The starting design is a 123-residue nanobody set against a replication initiation factor domain-containing protein from Gammaproteobacteria, possibly a single domain of it. All structures and binding outcomes here are predicted from models of the complex, not measured.

Target: MDYHVTRADACVDWVEEGLFDSLSAHLIAYAKDNGISINQQGDWARGQARTLYLGSPQSPVRICLYEKGYEQGGGAPLDWTRLEVRVKPK

Starting nanobody: QVQLQESGGGLVQAGGSLRLSCTTSGLTDGIIAISWFRQAPGEEREFVGAIIWSNGATDYADSVKGRFTISRDNAKNTFYLQMNSLKTEDTAVYYCAAEVPDEDYIGKHYYYWGQGTQVTVSS

Predicted complex (target, then binder):
């Protein structure tokens, strides 16, 4: 098995009630403890269509956690969570 | 870029079954998921289900859960949508789509669409 890697990416999906809440809380706490930039988008007050970014756009490691079901629309499961991680080799 | 083509659409009686195929070709690097959508005339395009390219995990809209199944063949270039217990409400043009992440912006994705195949469910 051969990889062609200029940027290491990972994408993991779950359909599980409550997972976004628990995972986002852990990631936010980790980022605060380690001085990692946080950007939150979507309706965090109502817990809908949320996106969590860790790391600045220039960071060698960036994380994006989001409620994929809301992003997908069209009747997709609302408890669908996607985690994306990108690692640049610089 | 990736090219997709659906086949297998047709006319079927309510309660019947039909299997759609989605054949991928061209550049498949970076595909995260193959998804099925449907659209009836005058309606917005509706998510049906998706299969994750890397691990084969599947997910479905509530309206089709338990009746529709997505699978992938051994060659990894053809995906199937098995539709059982069909209802007249399932009548639509069905599209498969490849979900590919944006090269620059994490969390941003593009869809590359097939041309669609008509499914008509008669009462």
């Amino acid at each position: 098995m051969d990889y062609h890697v200029t940027r290491a990416d990972a994408c993991v999906d779950w359909v599980e009630e409550g997972l976004f809440d628990s995972l986002s809380a852990h990631l936010i706490a980790y980022a605060k403890d380690n001085g990692i930039s946080i950007n939150q988008q979507g309706d965090w007050a109502r817990g809908q269509a949320r996106t969590l970014y860790l790391g600045s756009p220039q960071s060698p490691v960036r994380i994006c956690l989001y409620e994929k079901g809301y992003e997908q629309g069209g009747g997709a499961p609302l408890d669908w969570t996607r985690l994306e991680v990108r690692v640049k080799p610089k | 870029q990736v090219q997709l083509q659906e086949s297998g659409g047709g006319l079927v009686q309510a309660g019947g079954s039909l299997r759609l195929s989605c054949t991928t070709s061209g550049l498949t690097d970076g595909i995260i998921a193959i998804s099925w959508f449907r659209q009836a005339p005058g309606e917005e395009r509706e998510f049906v289900g998706a299969i994750i390219w890397s691990n084969g995990a599947t997910d479905y809209a509530d309206s089709v859960k338990g009746r529709f199944t997505i699978s992938r063949d051994n060659a990894k270039n053809t995906f199937y949508l098995q539709m059982n217990s069909l209802k007249t409400e399932d009548t639509a043009v069905y599209y498969c789509a490849a979900e590919v992440p944006d090269e620059d912006y994490i969390g941003k994705h593009y869809y590359y669409w097939g041309q669609g195949t008509q499914v008509t469910v008669s009462s």

Numbering is sequential along each chain. The nanobody's CDR3 lies across the target's strands, with Ile106 packed against target Tyr53, Arg62, Ile63, Cys64, Glu84 and Arg86. Binder Glu99 forms salt bridges with target Lys68 and Arg82, while framework Phe47 rests against the target's Gly74 loop. Each round alters the parent, the best design so far.

## Round 1: Positions 32, 99, 106, 109

With Ile32 to Tyr, Glu99 to Trp, Ile106 to Gln and His109 to Tyr, the nanobody is predicted to bind much more loosely. No reliable pose emerges. Losing Glu99's salt bridges and making the closely packed Ile106 polar are both plausible causes.

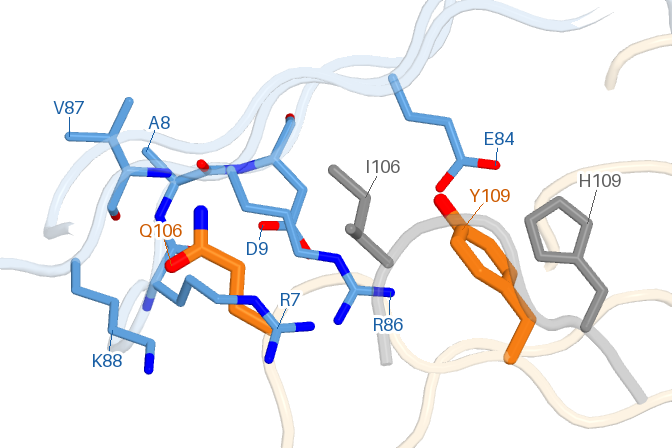
Ile106 to Gln and His109 to Tyr, overlaid on the parent's pose near target Glu84 and Arg86, with old side chains gray, new ones orange and target residues blue. The close-ups each come from a single predicted structure, whose polar contacts are dashed; the text counts only contacts that most of the models share.

## Round 2: Positions 103, 106

Glu103 to Tyr and Ile106 to Arg probably leave the modelled binder far less tightly bound. Its placement is uncertain, but an arginine replacing Ile106 could be repelled by target Arg62 and Arg86.

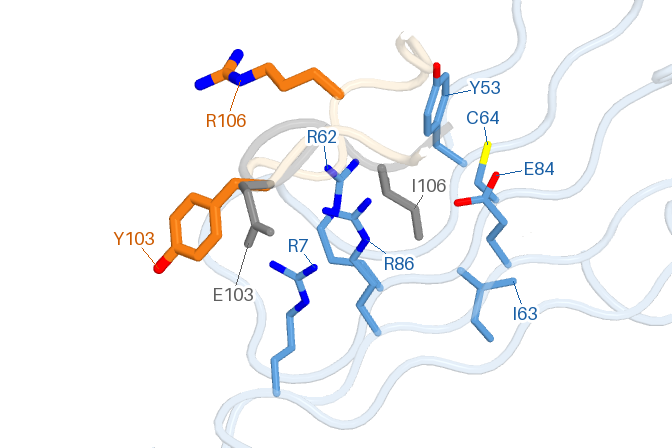
Ile106 to Arg and Glu103 to Tyr, overlaid on the parent's pose near target Arg7, Arg62 and Arg86.

## Round 3: Positions 101, 104, 107, 109

According to the prediction, Pro101 to Tyr, Asp104 to Glu, Gly107 to Ser and His109 to Lys make the binder much worse at holding the target. The complex is unresolved. Only His109 had substantial contacts, hydrogen bonding to target Arg82 and Glu84, though replacing proline and glycine may also reshape the loop.

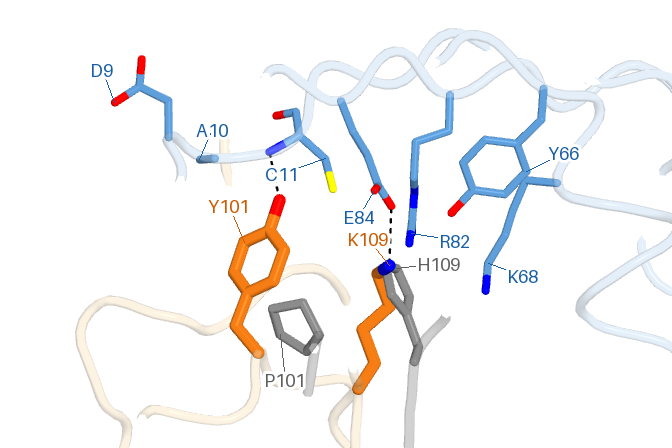
His109 to Lys and Pro101 to Tyr, with target Tyr66, Arg82 and Glu84.

## Round 4: Positions 52, 99

The variant with Ile52 to His and Glu99 to Asp shows a large predicted affinity loss. It has no dependable pose. The shorter acid may fall short of target Lys68 and Arg82, or histidine may disrupt the packing on target Asp13.

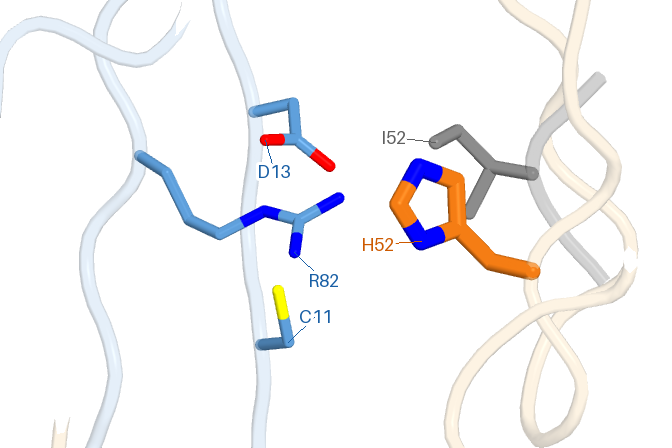
Ile52 to His, with target Cys11, Asp13 and Arg82.

## Round 5: Positions 52, 101, 102, 104

Ile52 to Trp, Pro101 to Thr, Asp102 to Phe and Asp104 to Glu are computed to be strongly affinity-reducing. The model cannot place this variant confidently. Tryptophan might crowd target Asp13, and phenylalanine removes a negative charge near target Arg86.

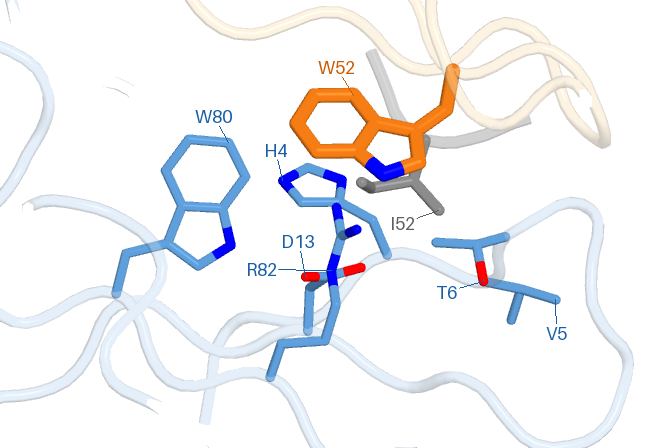
Ile52 to Trp, with target Asp13, Trp80 and Arg82.

## Round 6: Positions 102, 105

With Asp102 to Gly and Tyr105 to Leu, looser binding is expected. The new contacts are unclear. In the parent, Asp102 makes a backbone hydrogen bond with target Arg86, which Tyr105 only grazes; glycine may leave this stretch too flexible.

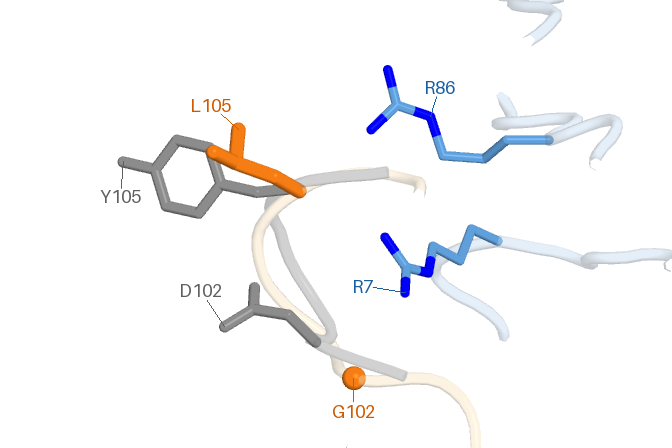
Tyr105 to Leu and Asp102 to Gly, with target Arg7 and Arg86.

## Round 7: Positions 33, 52, 102, 109

Ala33 to Trp, Ile52 to Lys, Asp102 to Trp and His109 to Arg probably weaken modelled binding greatly. No convincing arrangement is found. Added bulk and positive charge may suit the surface around target Arg82 and Arg86 poorly.

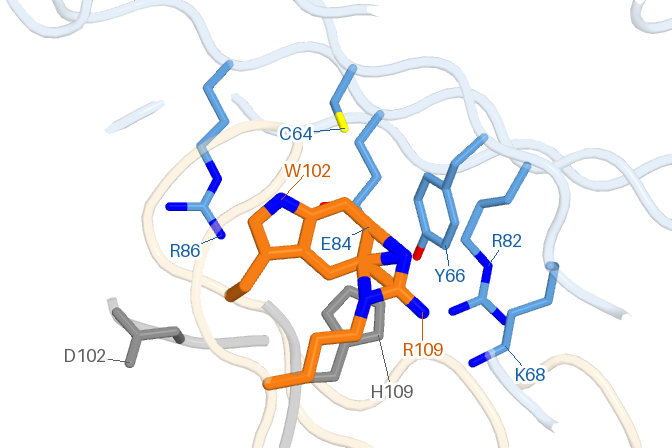
His109 to Arg and Asp102 to Trp, overlaid on the parent's pose near target Arg82, Glu84 and Arg86.

## Round 8: Positions 99, 106, 107, 109

The prediction has Glu99 to Trp, Ile106 to Met, Gly107 to Asn and His109 to Tyr making the binder far worse at holding the target. The pose is again doubtful. Methionine keeps position 106 hydrophobic, but as in round 1, tryptophan cannot replace Glu99's salt bridges.

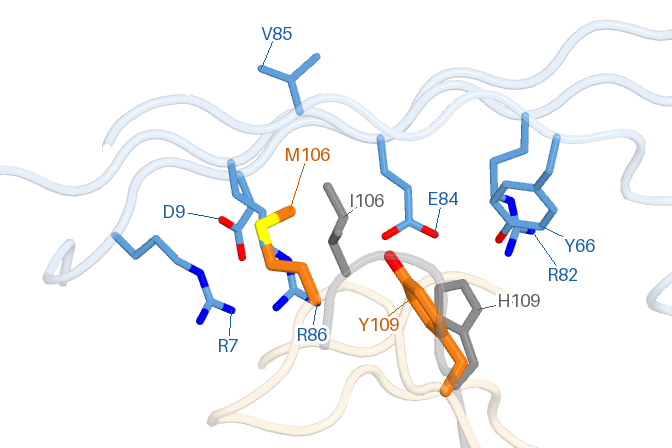
Ile106 to Met and His109 to Tyr, overlaid on the parent's pose near target Tyr66, Glu84 and Arg86.

## Round 9: Positions 32, 107, 109, 111

Combining Ile32 to Glu, Gly107 to Lys, His109 to Lys and Tyr111 to His gives a predicted affinity loss. Without a trustworthy pose the cause is open, though Ile32's packing on target Cys11 and Tyr111's hydrogen bonds to target Lys68 and Gln72 are both at risk.

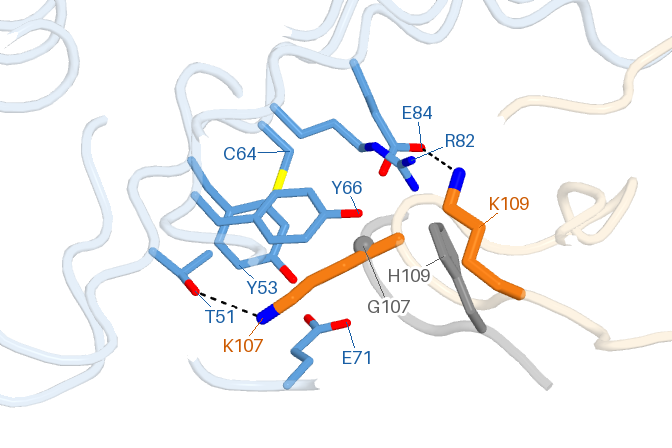
His109 to Lys and Gly107 to Lys, with target Tyr66, Arg82 and Glu84.

## Round 10: Positions 32, 52

Ile32 to Asp and Ile52 to Val are predicted to reduce affinity sharply. The binder finds no settled position. Both side chains shrink, perhaps weakening the packing on target Cys11 and Asp13.

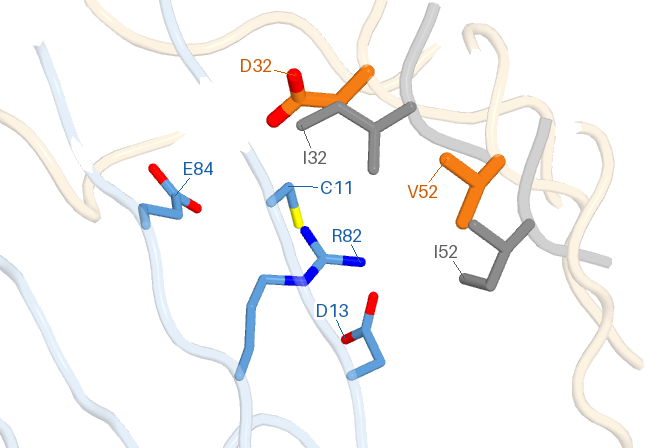
Ile32 to Asp and Ile52 to Val, with target Cys11 and Asp13.

## Round 11: Positions 33, 53, 103, 109

With Ala33 to Ser, Trp53 to Val, Glu103 to Asp and His109 to Ser, the nanobody is predicted to bind much more tightly. This variant becomes the parent.

Asp103 keeps the backbone hydrogen bonds to target Arg7 and Arg86 and adds a salt bridge with Arg7, suggesting that the shorter acid fits better. Ser109 gives up histidine's bonds to target Arg82 and Glu84, but may let its neighbours settle: binder Ser35 now hydrogen bonds to target Gln72, and Tyr111 to target Glu71. Positions 33 and 53 make little or no contact before or after. No single change can be credited.

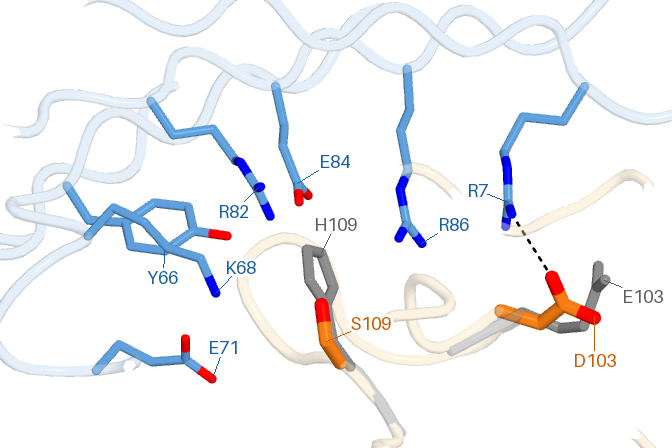
His109 to Ser and Glu103 to Asp, with target Arg7, Arg82, Glu84 and Arg86.

## Round 12: Positions 52, 104, 105, 107

Ile52 to Val, Asp104 to Asn, Tyr105 to Trp and Gly107 to Gln probably leave the computed binding far weaker. The geometry is uncertain. Gly107 makes a backbone hydrogen bond with target Glu84 in the parent, an approach that a side chain could obstruct.

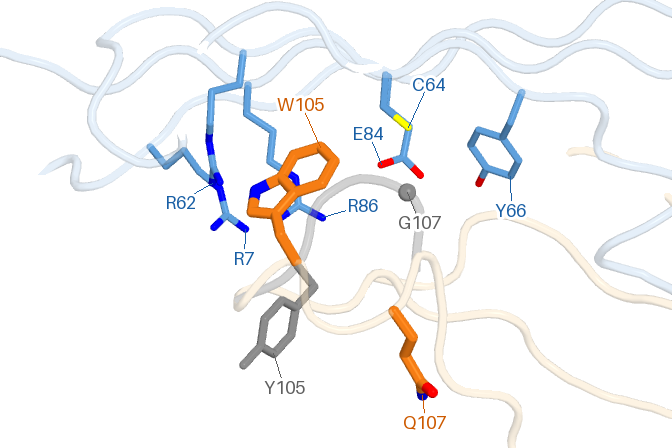
Gly107 to Gln and Tyr105 to Trp, overlaid on the parent's pose near target Tyr66, Glu84 and Arg86.

## Round 13: Positions 104, 106

According to the prediction, Asp104 to Ile and Ile106 to Val greatly weaken the binder's hold. Valine no longer reaches target Arg62 and Ile63, while position 104 still only brushes target Arg86. The pose shifts, gaining some packing elsewhere but costing Ser35 its hydrogen bond and Phe47 its packing on target Gly74 and Trp80. Isoleucine's extra carbon may help seat the whole nanobody.

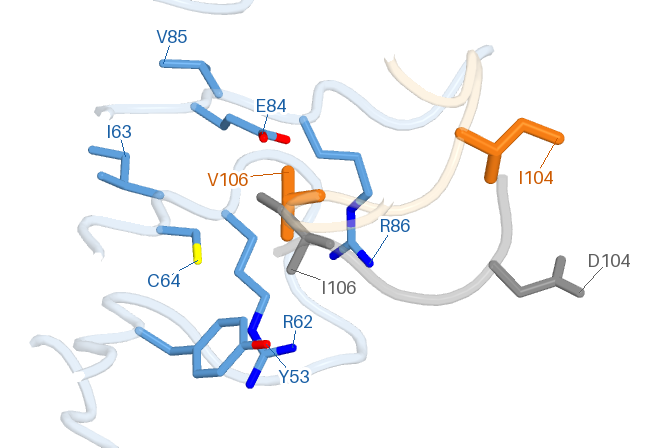
Ile106 to Val and Asp104 to Ile, with target Tyr53, Arg62, Ile63 and Arg86.

## Round 14: Positions 52, 109

The variant with Ile52 to Leu and Ser109 to Lys shows a large predicted affinity loss. Leucine still packs on target Asp13. Lysine gains a hydrogen bond to target Tyr66 and a salt bridge with Glu84, but sits near the like-charged Arg82. Binder Asp103 and Tyr111 lose their bonds to target Arg86 and Gln72 respectively, so the new contacts may come at their neighbours' expense.

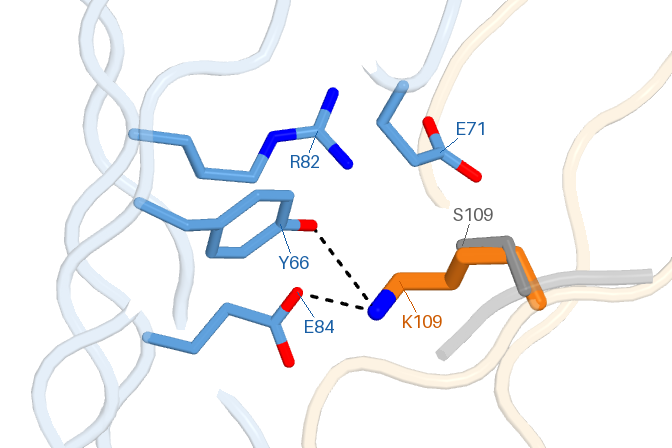
Ser109 to Lys, with target Tyr66, Arg82 and Glu84.

## Round 15: Positions 59, 101

Asp59 to Lys and Pro101 to Asp are computed to be strongly affinity-reducing. Lysine keeps the packing on target Val15 but leaves Pro77, and binder Tyr111 loses its bond to target Glu71. Asp101 lies near target Glu84, where repulsion may add to the cost of removing a rigid proline.

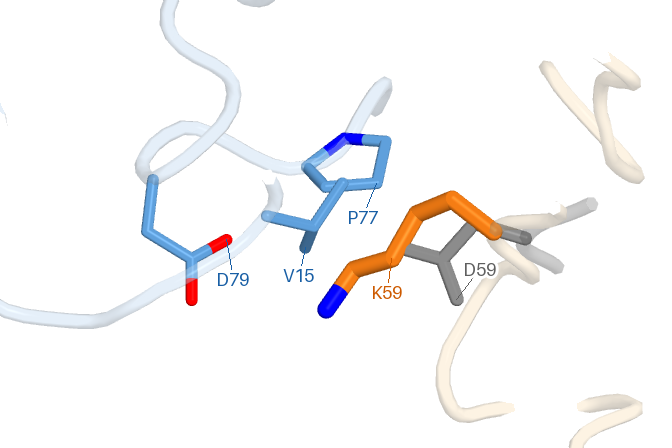
Asp59 to Lys, with target Val15, Pro77 and Asp79.

## Round 16: Positions 35, 59

With Ser35 to Asp and Asp59 to Trp, tighter binding is expected. Both changes pass into the parent. Asp35 keeps the hydrogen bond to target Gln72. Where Asp59 touched target Val15 and Pro77, tryptophan spreads over Asp13, Trp14, Val15 and Trp80, a largely hydrophobic patch that plausibly suits its broad ring. Framework packing moves too, with losses at target Gln72 and Gly74 and a new contact from Ala61 to target Gly75.

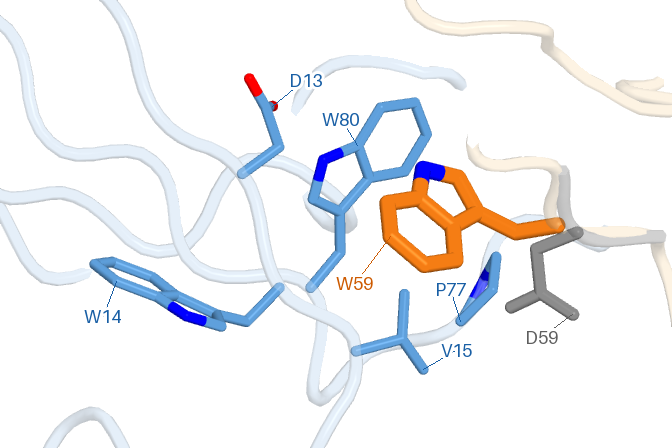
Asp59 to Trp, with target Asp13, Trp14, Val15 and Trp80.

## Round 17: Positions 32, 105, 108, 111

Ile32 to Tyr, Tyr105 to Trp, Lys108 to Ile and Tyr111 to Trp probably loosen the modelled binding. Tyr32 adds a hydrogen bond to target Asp13, but Trp111 merely packs on target Gln72, losing the bonds to it and Lys68. Positions 105 and 108 remain marginal. Asp103's salt bridge and some packing by Ile52 and Trp59 also disappear, apparently outweighing the gains.

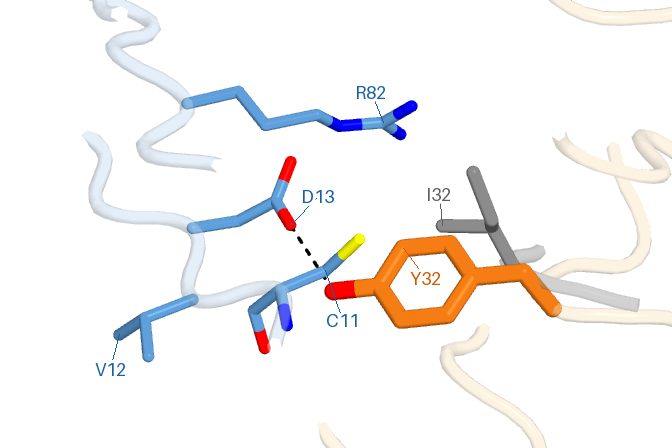
Ile32 to Tyr, with target Cys11, Asp13 and Arg82.

## Round 18: Positions 35, 53, 59, 103

By the prediction, Asp35 to Ser, Val53 to Trp, Trp59 to Asp and Asp103 to Glu make the binder much worse at holding the target. These reversions remove the bond to target Gln72 from position 35, the broad packing at 59 and the salt bridge with target Arg7. Ser33 and Ser109 remain, and evidently cannot sustain the predicted affinity alone.

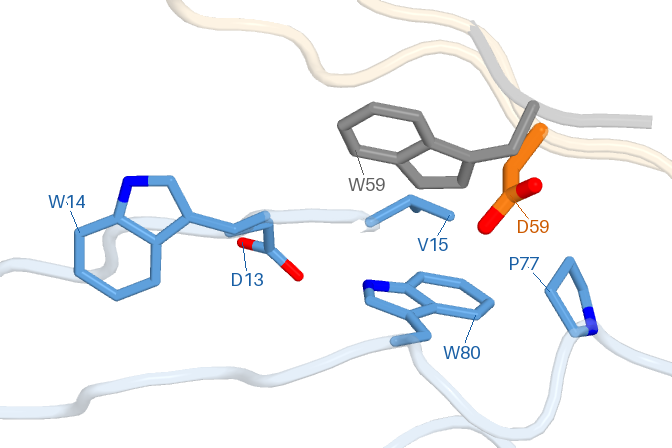
Trp59 to Asp, with target Trp14, Val15, Pro77 and Trp80.

## What the target asks of a binder

The best design is that of round 16, with a confidently modelled interface and much stronger predicted binding than the start. It carries Ser33, Asp35, Val53, Trp59, Asp103 and Ser109.

Final nanobody: QVQLQESGGGLVQAGGSLRLSCTTSGLTDGIISIDWFRQAPGEEREFVGAIIVSNGATWYADSVKGRFTISRDNAKNTFYLQMNSLKTEDTAVYYCAAEVPDDDYIGKSYYYWGQGTQVTVSS

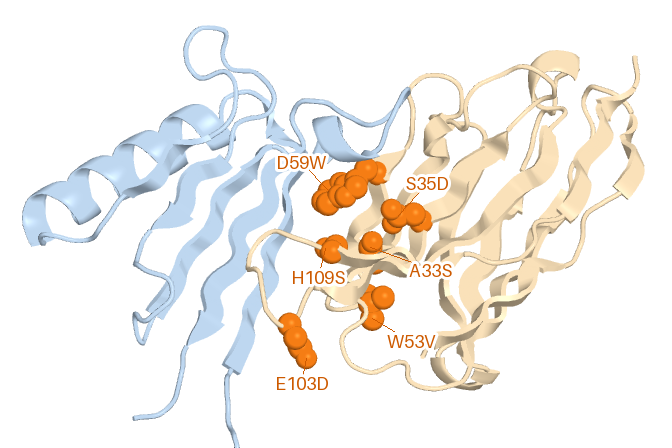
The final complex, with the target pale blue, the binder pale orange and side chains that differ from the start as orange spheres.

Because changes always come in groups, preferences at single positions are inferences. The predictions favor isoleucine at 106 against the target's strands, tryptophan at 59 over target Val15 and Trp80, and continued packing by Ile32, Phe47 and Ile52. They favor acids facing the target's basic residues, with Glu99 at Lys68 and Arg82 and Asp103 at Arg7. Binder Asp35 and Tyr111 supply hydrogen bonds to target Gln72, while Asp102 and Gly107 make backbone bonds with target Arg86 and Glu84.

The same predictions argue for a small side chain at 109, and against positive charge near the target's arginines, an acid at 101, any side chain at 107, and shortening or replacing Ile106.